Scientist: The target is an F-box domain-containing protein: MELQDLPEGCIAKILSYTTPVDVCRLSLVSKAFRSAAESDTVWDCFLLSDFTSIIPISSTSKKDLYFTLSDHPTIIHQGRKSVQLDKRTGKKCCMLSARNLTIIWGDTVQHWEWTSLPESRFQEVAMLQAVCWFDISGSINTLTLSSNTHYATFLVFKMINASGFHYHPTVLSVGVLGGNSNTKYVCLDPNLKGNHRLQELQFPKVRSDGWLEIEMGEFFNSGQEEKQVQMKVMETTSHIWKCGFILEGIEIRPKHV

The starting binder is: MSEEELRYLFERFERVYLEEARAFLRDGDGGANFVFEELFTNEESETLMRAFPEGRRRYKASR

In silico complex, binder last:
């Protein structure tokens, strides 16, 4: 008996134990495999349970839903978070919006202004007006992420007429609450790239959407225990007034080895 | 330092910090530093530096 002679439900079961890339590749081997690869049964296995509560009752196939969720971020939690599937692996990606972060002085318009930018996925971003003590933090529950997955975290921001970031490096840290954390020292202002005194620091990269990003750190999610991963962005030692930083959020996505 | 003394210290610090921020916004980036030692005693400065930002978060949460 050849594999294509199996009932479509058996082929779908086999495909469900593979990956989205494998399903697409295997759909080319026969009509039976192509038919099974279109089934909702297969694509339900790749979809996240968090997304099922936002699926409208409609005629949209689960395959189409998967690629919609992998092609575009979906805003959830009333604008506090976006979620997306990694197109290669189906692993969960998310971004914590600025509203989902703890921003010291973020409640005072003279220090931080909440505003809208059309280039942001979120309705609100945080615009730095003036602080000396720059302190932003957030956390993510590992149960909301994919198991057995290496993650990297990224600060996502813009710098527009920025000043105050050249005296002392900004400290980025990522770690498990109550456990070990890793730190690094960076310069967030890309206009300072080439400054001799800052040349050993990491600088941000430009994303395809025009925002800046800088890697804050990494962690592994086994999926066996619920853990909180803390992410921090700090410069509180120079006492120099800072301005011109615009925060979109912190993105958490799979790191490919 | 009592809980009331800490609350008063953070209230005064926040007000002074806001006034200094307004001066910065009005006058531009003339290299202005927040002159911590001129506005607070050594004990107050040590308390603020040791407790910040955690102390501020607890103070704000209690309002």
């Amino acid at each position: 008996m050849e594999l294509q002679d199996l009932p479509e439900g058996c082929i779908a079961k086999i495909l469900s134990y593979t990956t989205p890339v494998d399903v697409c590749r295997l759909s080319l081997v026969s009509k039976a495999f192509r038919s099974a690869a279109e089934s909702d049964t297969v694509w339900d296995c790749f979809l996240l349970s968090d997304f099922t509560s936002i699926i409208p009752i409609s005629s949209t196939s689960k395959k189409d839903l998967y690629f919609t969720l992998s092609d575009h971020p979906t805003i959830i939690h009333q604008g506090r978070k976006s979620v997306q599937l990694d197109k290669r692996t189906g692993k969960k990606c998310c971004m914590l919006s600025a509203r989902n972060l703890t921003i010291i002085w973020g409640d005072t318009v003279q220090h931080w202004e909440w505003t809208s930018l059309p280039e942001s996925r979120f309705q609100e971003v945080a615009m730095l007006q003036a602080v000396c003590w720059f302190d932003i933090s957030g956390s993510i529950n590992t149960l909301t992420l994919s198991s057995n997955t290496h993650y990297a975290t990224f600060l996502v921001f813009k710098m527009i007429n920025a000043s105050g970031f050249h005296y002392h490096p900004t400290v980025l840290s990522v770690g498990v609450l109550g456990g070990n954390s890793n730190t690094k020292y960076v310069c967030l202002d890309p206009n300072l790239k080439g400054n001799h005194r800052l040349q050993e620091l990491q600088f941000p990269k430009v994303r395809s959407d025009g925002w800046l990003e800088i890697e804050m750190g990494e962690f592994f999610n086994s999926g066996q225990e619920e853990k909180q991963v803390q992410m921090k962005v700090m410069e509180t030692t120079s006492h120099i007034w800072k301005c011109g930083f615009i925060l979109e959020g912190i993105e958490i996505r799979p790191k490919h080895v | 330092m009592s809980e009331e003394e800490l609350r008063y210290l953070f209230e005064r610090f926040e007000r002074v910090y806001l006034e200094e921020a307004r001066a910065f916004l009005r006058d531009g980036d003339g290299g202005a530093n927040f002159v911590f030692e001129e506005l607070f005693t050594n004990e107050e400065s040590e308390t603020l530096m040791r407790a910040f930002p955690e102390g501020r978060r607890r103070y704000k949460a209690s309002r």

Colleague: Every structure and binding outcome here comes from prediction, not measurement.

Scientist: What does F24H do? In the binder's first helix, F24 rests against the target's A130, W241 and C243.

Colleague: The design ranks far lower than the start, with no reliable bound structure. Histidine is smaller and more polar, so it probably suits this hydrophobic patch poorly.

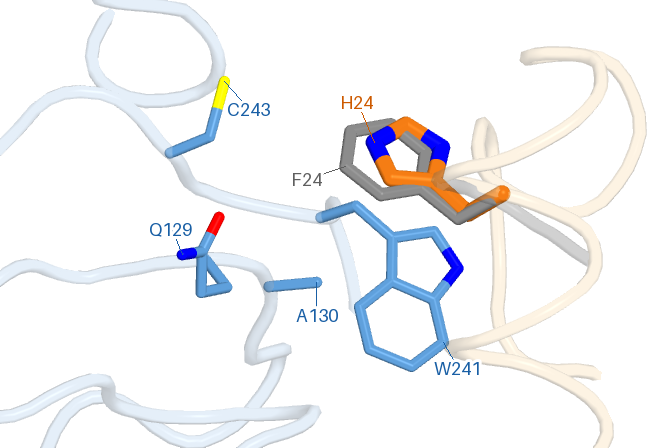
F24H near target A130, W241 and C243, with the old side chain gray, the new one orange and target residues blue. Here and below, any dashes link polar atoms that lie close in one sampled model; only those that persist from model to model count as bonds in the text.

Scientist: And L18A, on the same helix, where leucine lies against the target's Q110?

Colleague: Computed binding goes up, making this the baseline. A18 only grazes target Q110 and H111, and binder L25 loses its contact with Q110. A small side chain may fit more easily beside these polar residues.

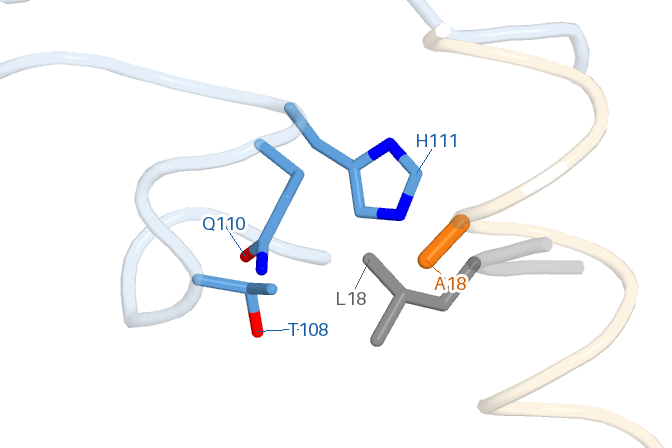
L18A beside target T108, Q110 and H111.

Scientist: Next come G31M, P53L and R56V. Loop residue G31 brushes target I240. In the third helix, P53 meets target I104, while R56 touches target W105, salt-bridges to D107 and hydrogen-bonds to T108.

Colleague: The predicted effect is strongly negative, and the binder's placement becomes uncertain. Valine cannot replace arginine's polar bonds, though either other mutation could also contribute.

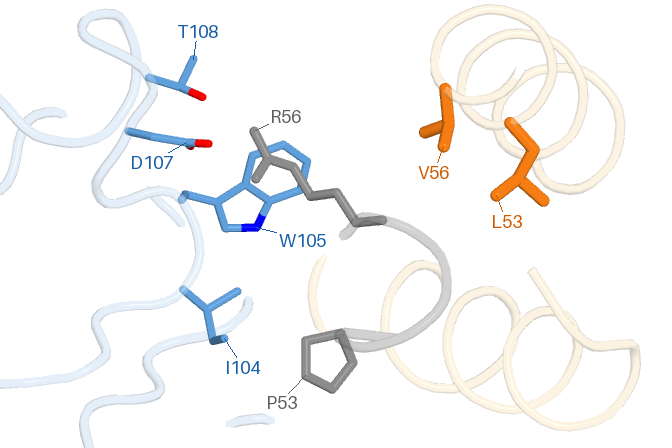
R56V and P53L, overlaid on the earlier pose, near target I104, W105 and D107.

Scientist: What about E14D, E20I and F34P? The first-helix glutamates touch target W105 and W241, respectively. Loop residue F34 contacts target C132 and W241 and shares a backbone hydrogen bond with H239.

Colleague: Together they are predicted to destabilize the complex greatly, leaving no dependable arrangement. Proline lacks a backbone NH and restricts the loop's shape, a plausible cause that this design doesn't isolate.

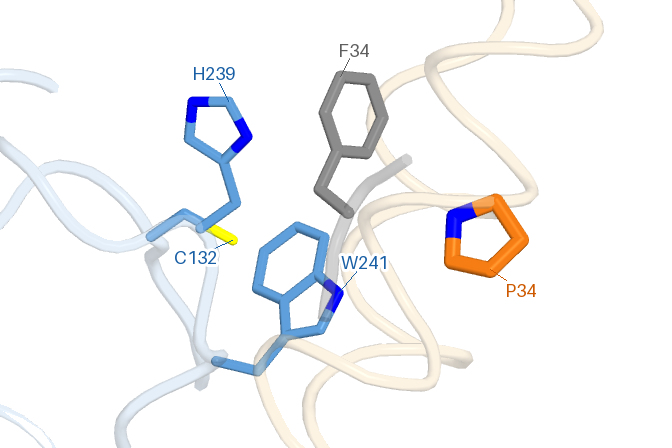
F34P, overlaid on the earlier pose, near target C132, H239 and W241.

Scientist: How does Y17V fare? From the first helix, Y17 reaches target W105, H111, C132 and W241, and hydrogen-bonds to the backbone of C132 and W133.

Colleague: Computed binding drops sharply, and no convincing complex forms. Valine has neither the ring nor the hydroxyl, so it probably gives up both the packing and the hydrogen bonds.

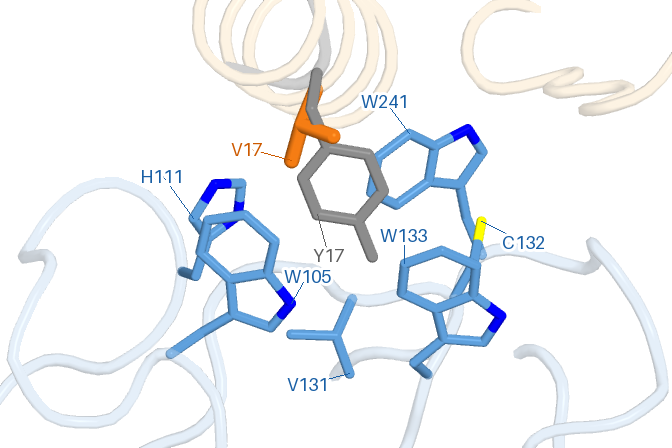
Y17V, overlaid on the earlier pose, among target W105, C132, W133 and W241.

Scientist: Now E20D, F34I and F52H. E20 touches target W241, F34 meets target C132, H239 and W241, and loop residue F52 leans on target W105 and W133.

Colleague: This ranks far below the baseline, without a trustworthy binding position. Three contacting side chains change shape or polarity at once, so the cause stays unresolved.

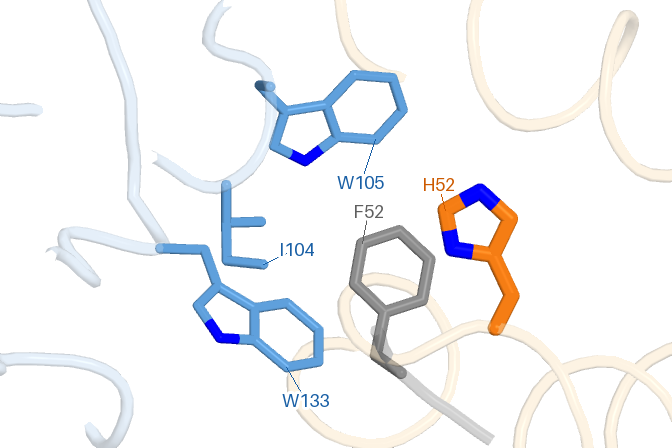
F52H beside target I104, W105 and W133.

Scientist: What of F34L with R56K? These replace the ring against target C132 and W241, and the arginine bonded to target D107 and T108.

Colleague: The design ranks lower. L34 keeps no consistent target contact, and K56 still touches target W105 but loses both polar bonds. Preserving hydrophobicity and charge apparently isn't enough to preserve these contacts.

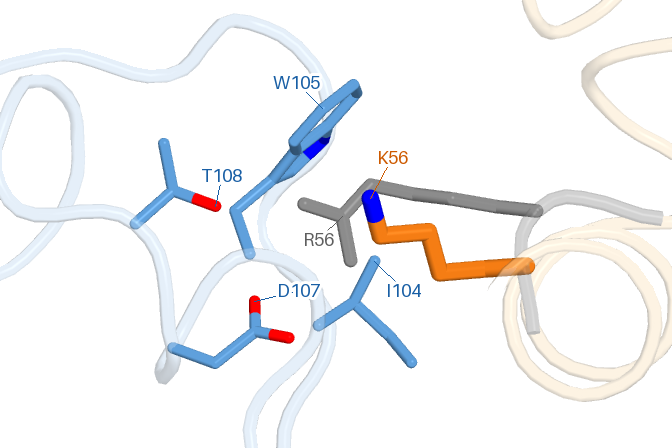
R56K near target W105, D107 and T108.

Scientist: And the loop mutations G31L and F52M? G31 skims target I240, while F52 sits against target W105 and W133.

Colleague: Their predicted effect is very negative, with no clear docking position. Leucine might strain a loop that relies on glycine's flexibility, but its effect can't be separated from methionine's.

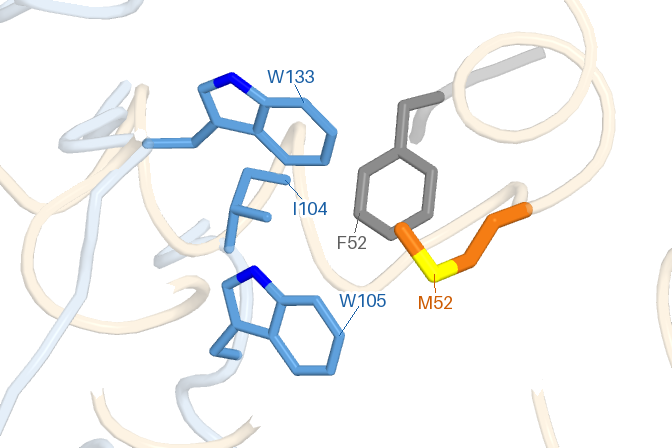
F52M, overlaid on the earlier pose, near target I104, W105 and W133.

Scientist: What happens with Y17L, replacing the tyrosine bonded to the backbone of target C132 and W133?

Colleague: It is predicted to destabilize the complex severely, and the interface can't be modelled reliably. Leucine is larger than valine, yet also lacks the ring and hydroxyl, suggesting that hydrophobic bulk alone won't do.

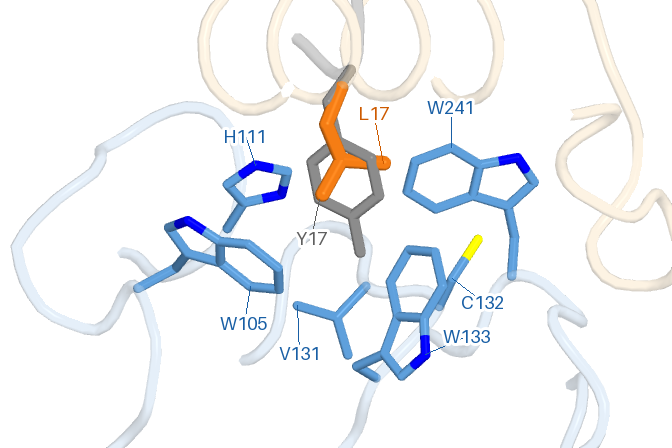
Y17L among target W105, H111, C132, W133 and W241.

Scientist: How about A18E and L25A in the first helix? A18 grazes target Q110 and H111, and L25 covers target Q129 and A130.

Colleague: Computed binding goes down steeply, with no settled pose. Glutamate may crowd its neighbors, or alanine may leave too little packing at position 25.

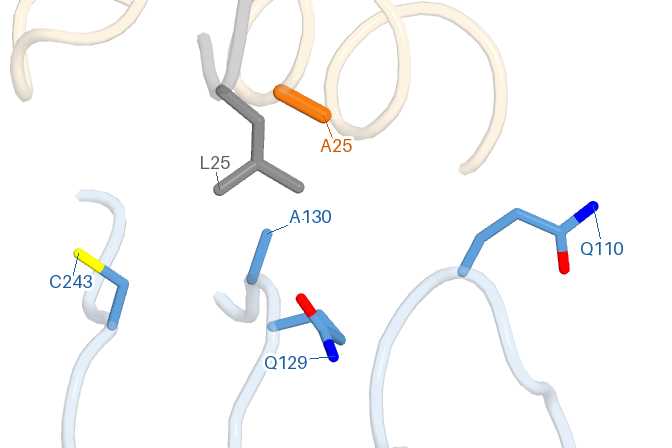
L25A near target Q110, Q129 and A130.

Scientist: Then Y8R, G30R and F52G? Y8, in the first helix, has no regular target contact. Loop residue G30 brushes target S163, and F52 contacts target W105 and W133.

Colleague: This design ranks far higher and becomes the baseline, retaining L18A. R8 makes no steady contact, R30 lightly touches target S163 and Y167, and G52 just reaches target W133. Binder P53 gains packing against target W133 and T236. Glycine may let that neighboring proline settle closer, but no single mutation can take the credit.

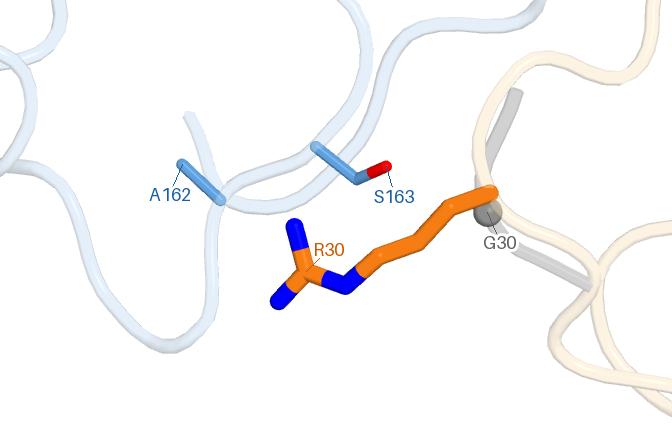
G30R beside target A162 and S163.

Scientist: What do E14D and F36Y do? E14 touches target W105, and loop residue F36 lies against target W133 and H239.

Colleague: The pair ranks far lower. D14 keeps its contact, while Y36 retains only target H239. Binder R30 and R56 gain packing on target S163 and W133, respectively. These modest shifts don't explain so large a drop.

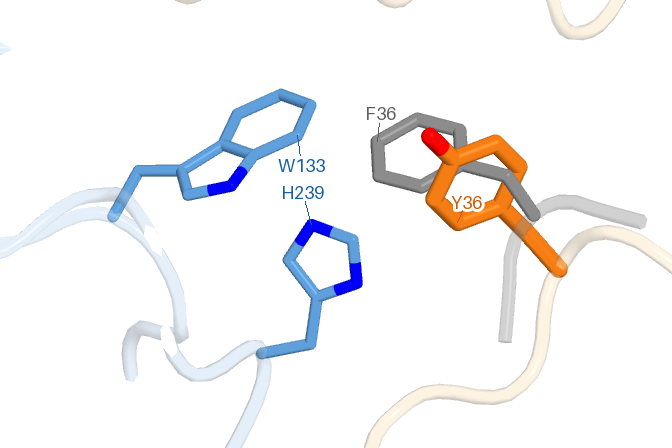
F36Y near target W133 and H239.

Scientist: And E20H with F24H? Both original residues contact target W241, with F24 also meeting A130 and C243 there.

Colleague: The predicted effect is heavily negative, and no credible pose emerges. F24H alone did similar damage earlier, so this says little about E20H.

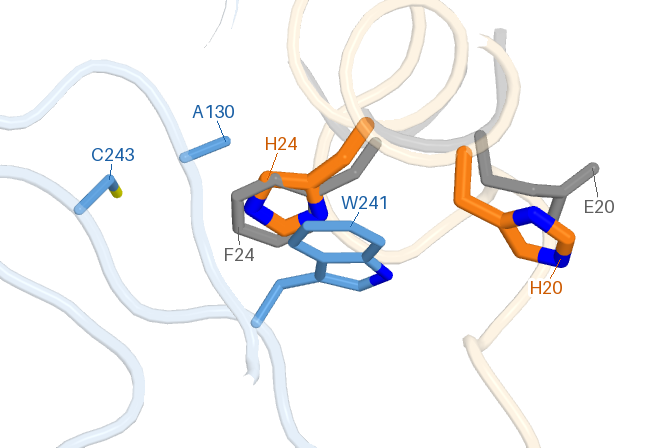
F24H and E20H near target A130, W241 and C243.

Scientist: Next, L25F and A32S. L25 rests on target Q129 and A130, and loop residue A32 makes a backbone-to-backbone hydrogen bond with target W241.

Colleague: Computed binding falls a long way, leaving the contacts uncertain. The ring may be too bulky, or serine may shift the loop's backbone.

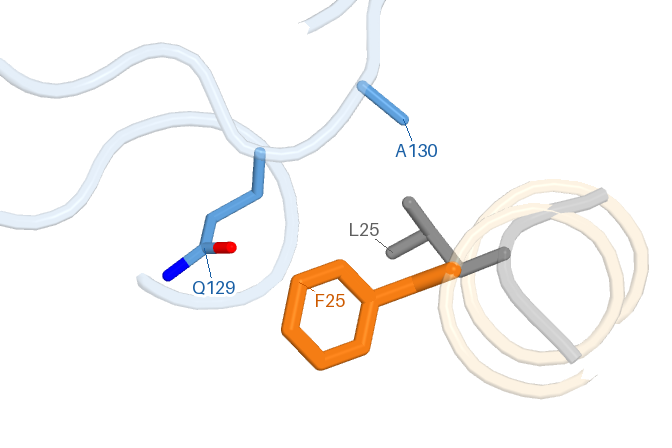
L25F beside target Q129 and A130.

Scientist: What about Y17W and N33S? Y17 has its earlier contacts plus target V131, and loop residue N33 touches target I240.

Colleague: They are predicted to destabilize the complex substantially, with no well-defined binding mode. Tryptophan probably can't reproduce tyrosine's fit and hydrogen bonds, although N33S may contribute.

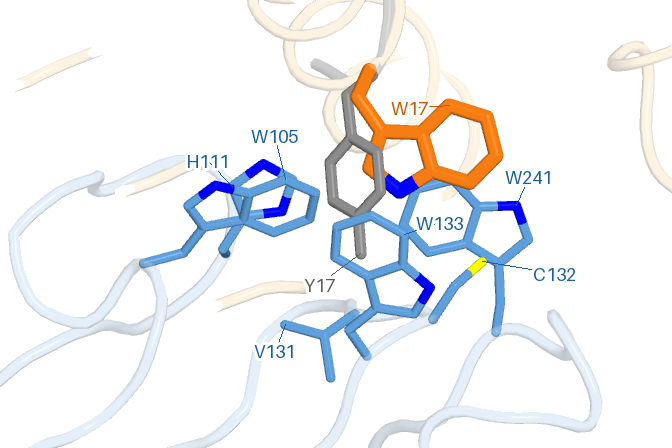
Y17W among target W105, V131, C132, W133 and W241.

Scientist: And A21L with R30K? A21, in the first helix, sits against target W241, while R30 skims target S163 and Y167.

Colleague: That design ranks much lower and can't be placed with confidence. Leucine might overfill the space beside the tryptophan, but lysine's part is unknown.

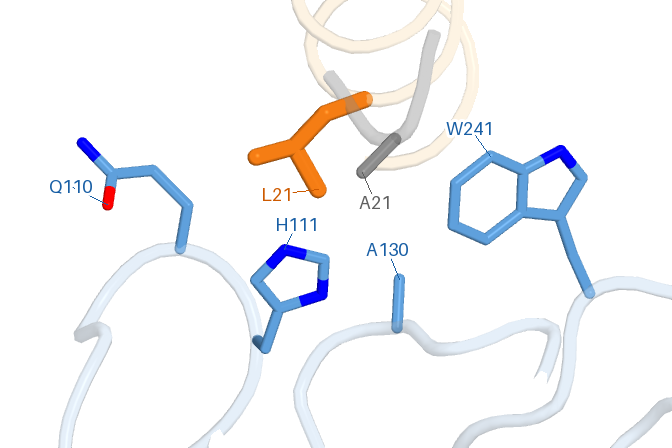
A21L near target H111, A130 and W241.

Scientist: How do N33R and M49K fare? N33 contacts target I240, and M49, in the second helix, contacts target H239.

Colleague: They are predicted to stabilize the complex, and both join the baseline. R33 spans target H239 and I240, while K49 still meets H239. Their long side chains may offer packing while leaving the charged tips in water, though neither is assessed alone.

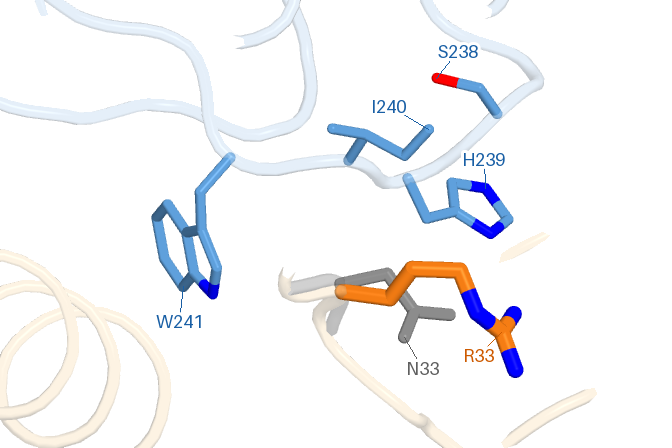
N33R beside target H239 and I240.

Scientist: What does F36Y do by itself, where F36 rests on target W133 and H239?

Colleague: Computed binding is about unchanged, so the baseline keeps F36. Y36 still touches target H239 and trades packing on W133 for a hydrogen bond. Other contacts shift too, with binder K49 leaving target H239, and the gains and losses may cancel. This points toward E14D in the earlier pair's drop, although the baseline differs.

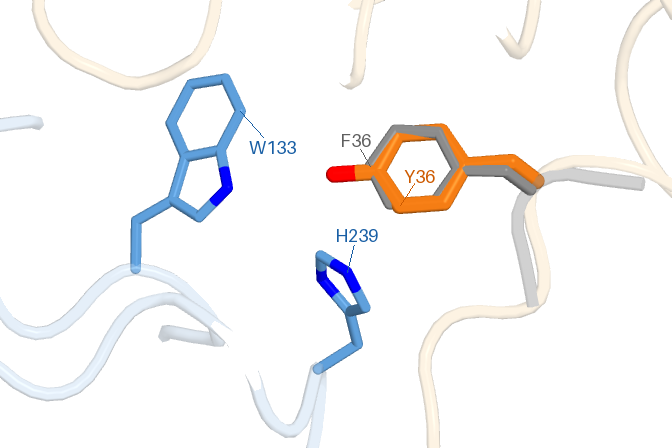
F36Y alongside target W133 and H239.

Scientist: Which design ranks highest overall?

Colleague: The one carrying Y8R, L18A, G30R, N33R, M49K and F52G. It ranks far above the start, with a confidently predicted interface: MSEEELRRLFERFERVYAEEARAFLRDGDRGARFVFEELFTNEESETLKRAGPEGRRRYKASR

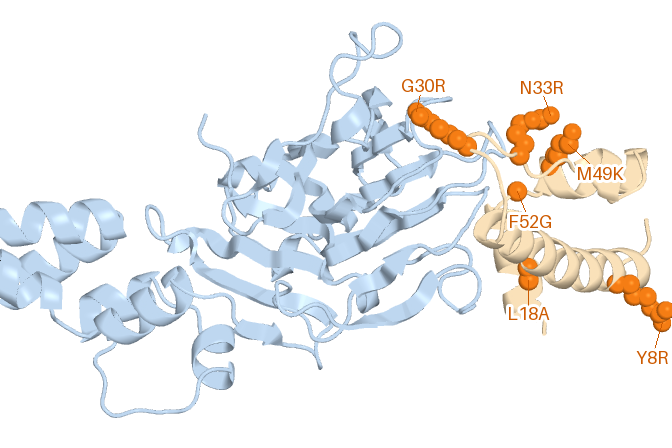
The final complex, with the target pale blue, the binder pale orange and side chains differing from the start as orange spheres.

Scientist: So what does this target want from a binder?

Colleague: The predictions favor close packing around the target's W105, W133 and W241. The clearest preferences in the binder are tyrosine at 17, combining a ring with hydrogen bonds to the target's backbone, and phenylalanine at 24. Single mutations argue against aliphatic residues at 17 and histidine at 24, and favor alanine over leucine at 18. Position 36 accepts phenylalanine or tyrosine.

Evidence from combined mutations is less certain. It favors keeping the binder's E14, small A21 and medium-sized L25, along with G31 and the A32 and F34 that bond to the target's backbone. R56 and K60 supply modelled salt bridges to target D107. Glycine at 52 is favored alongside arginines at 8 and 30, as are long, positive side chains at 33 and 49 together. The predictions disfavor combinations that add bulk at 21 or 31, remove the ring at 34, or replace arginine at 56.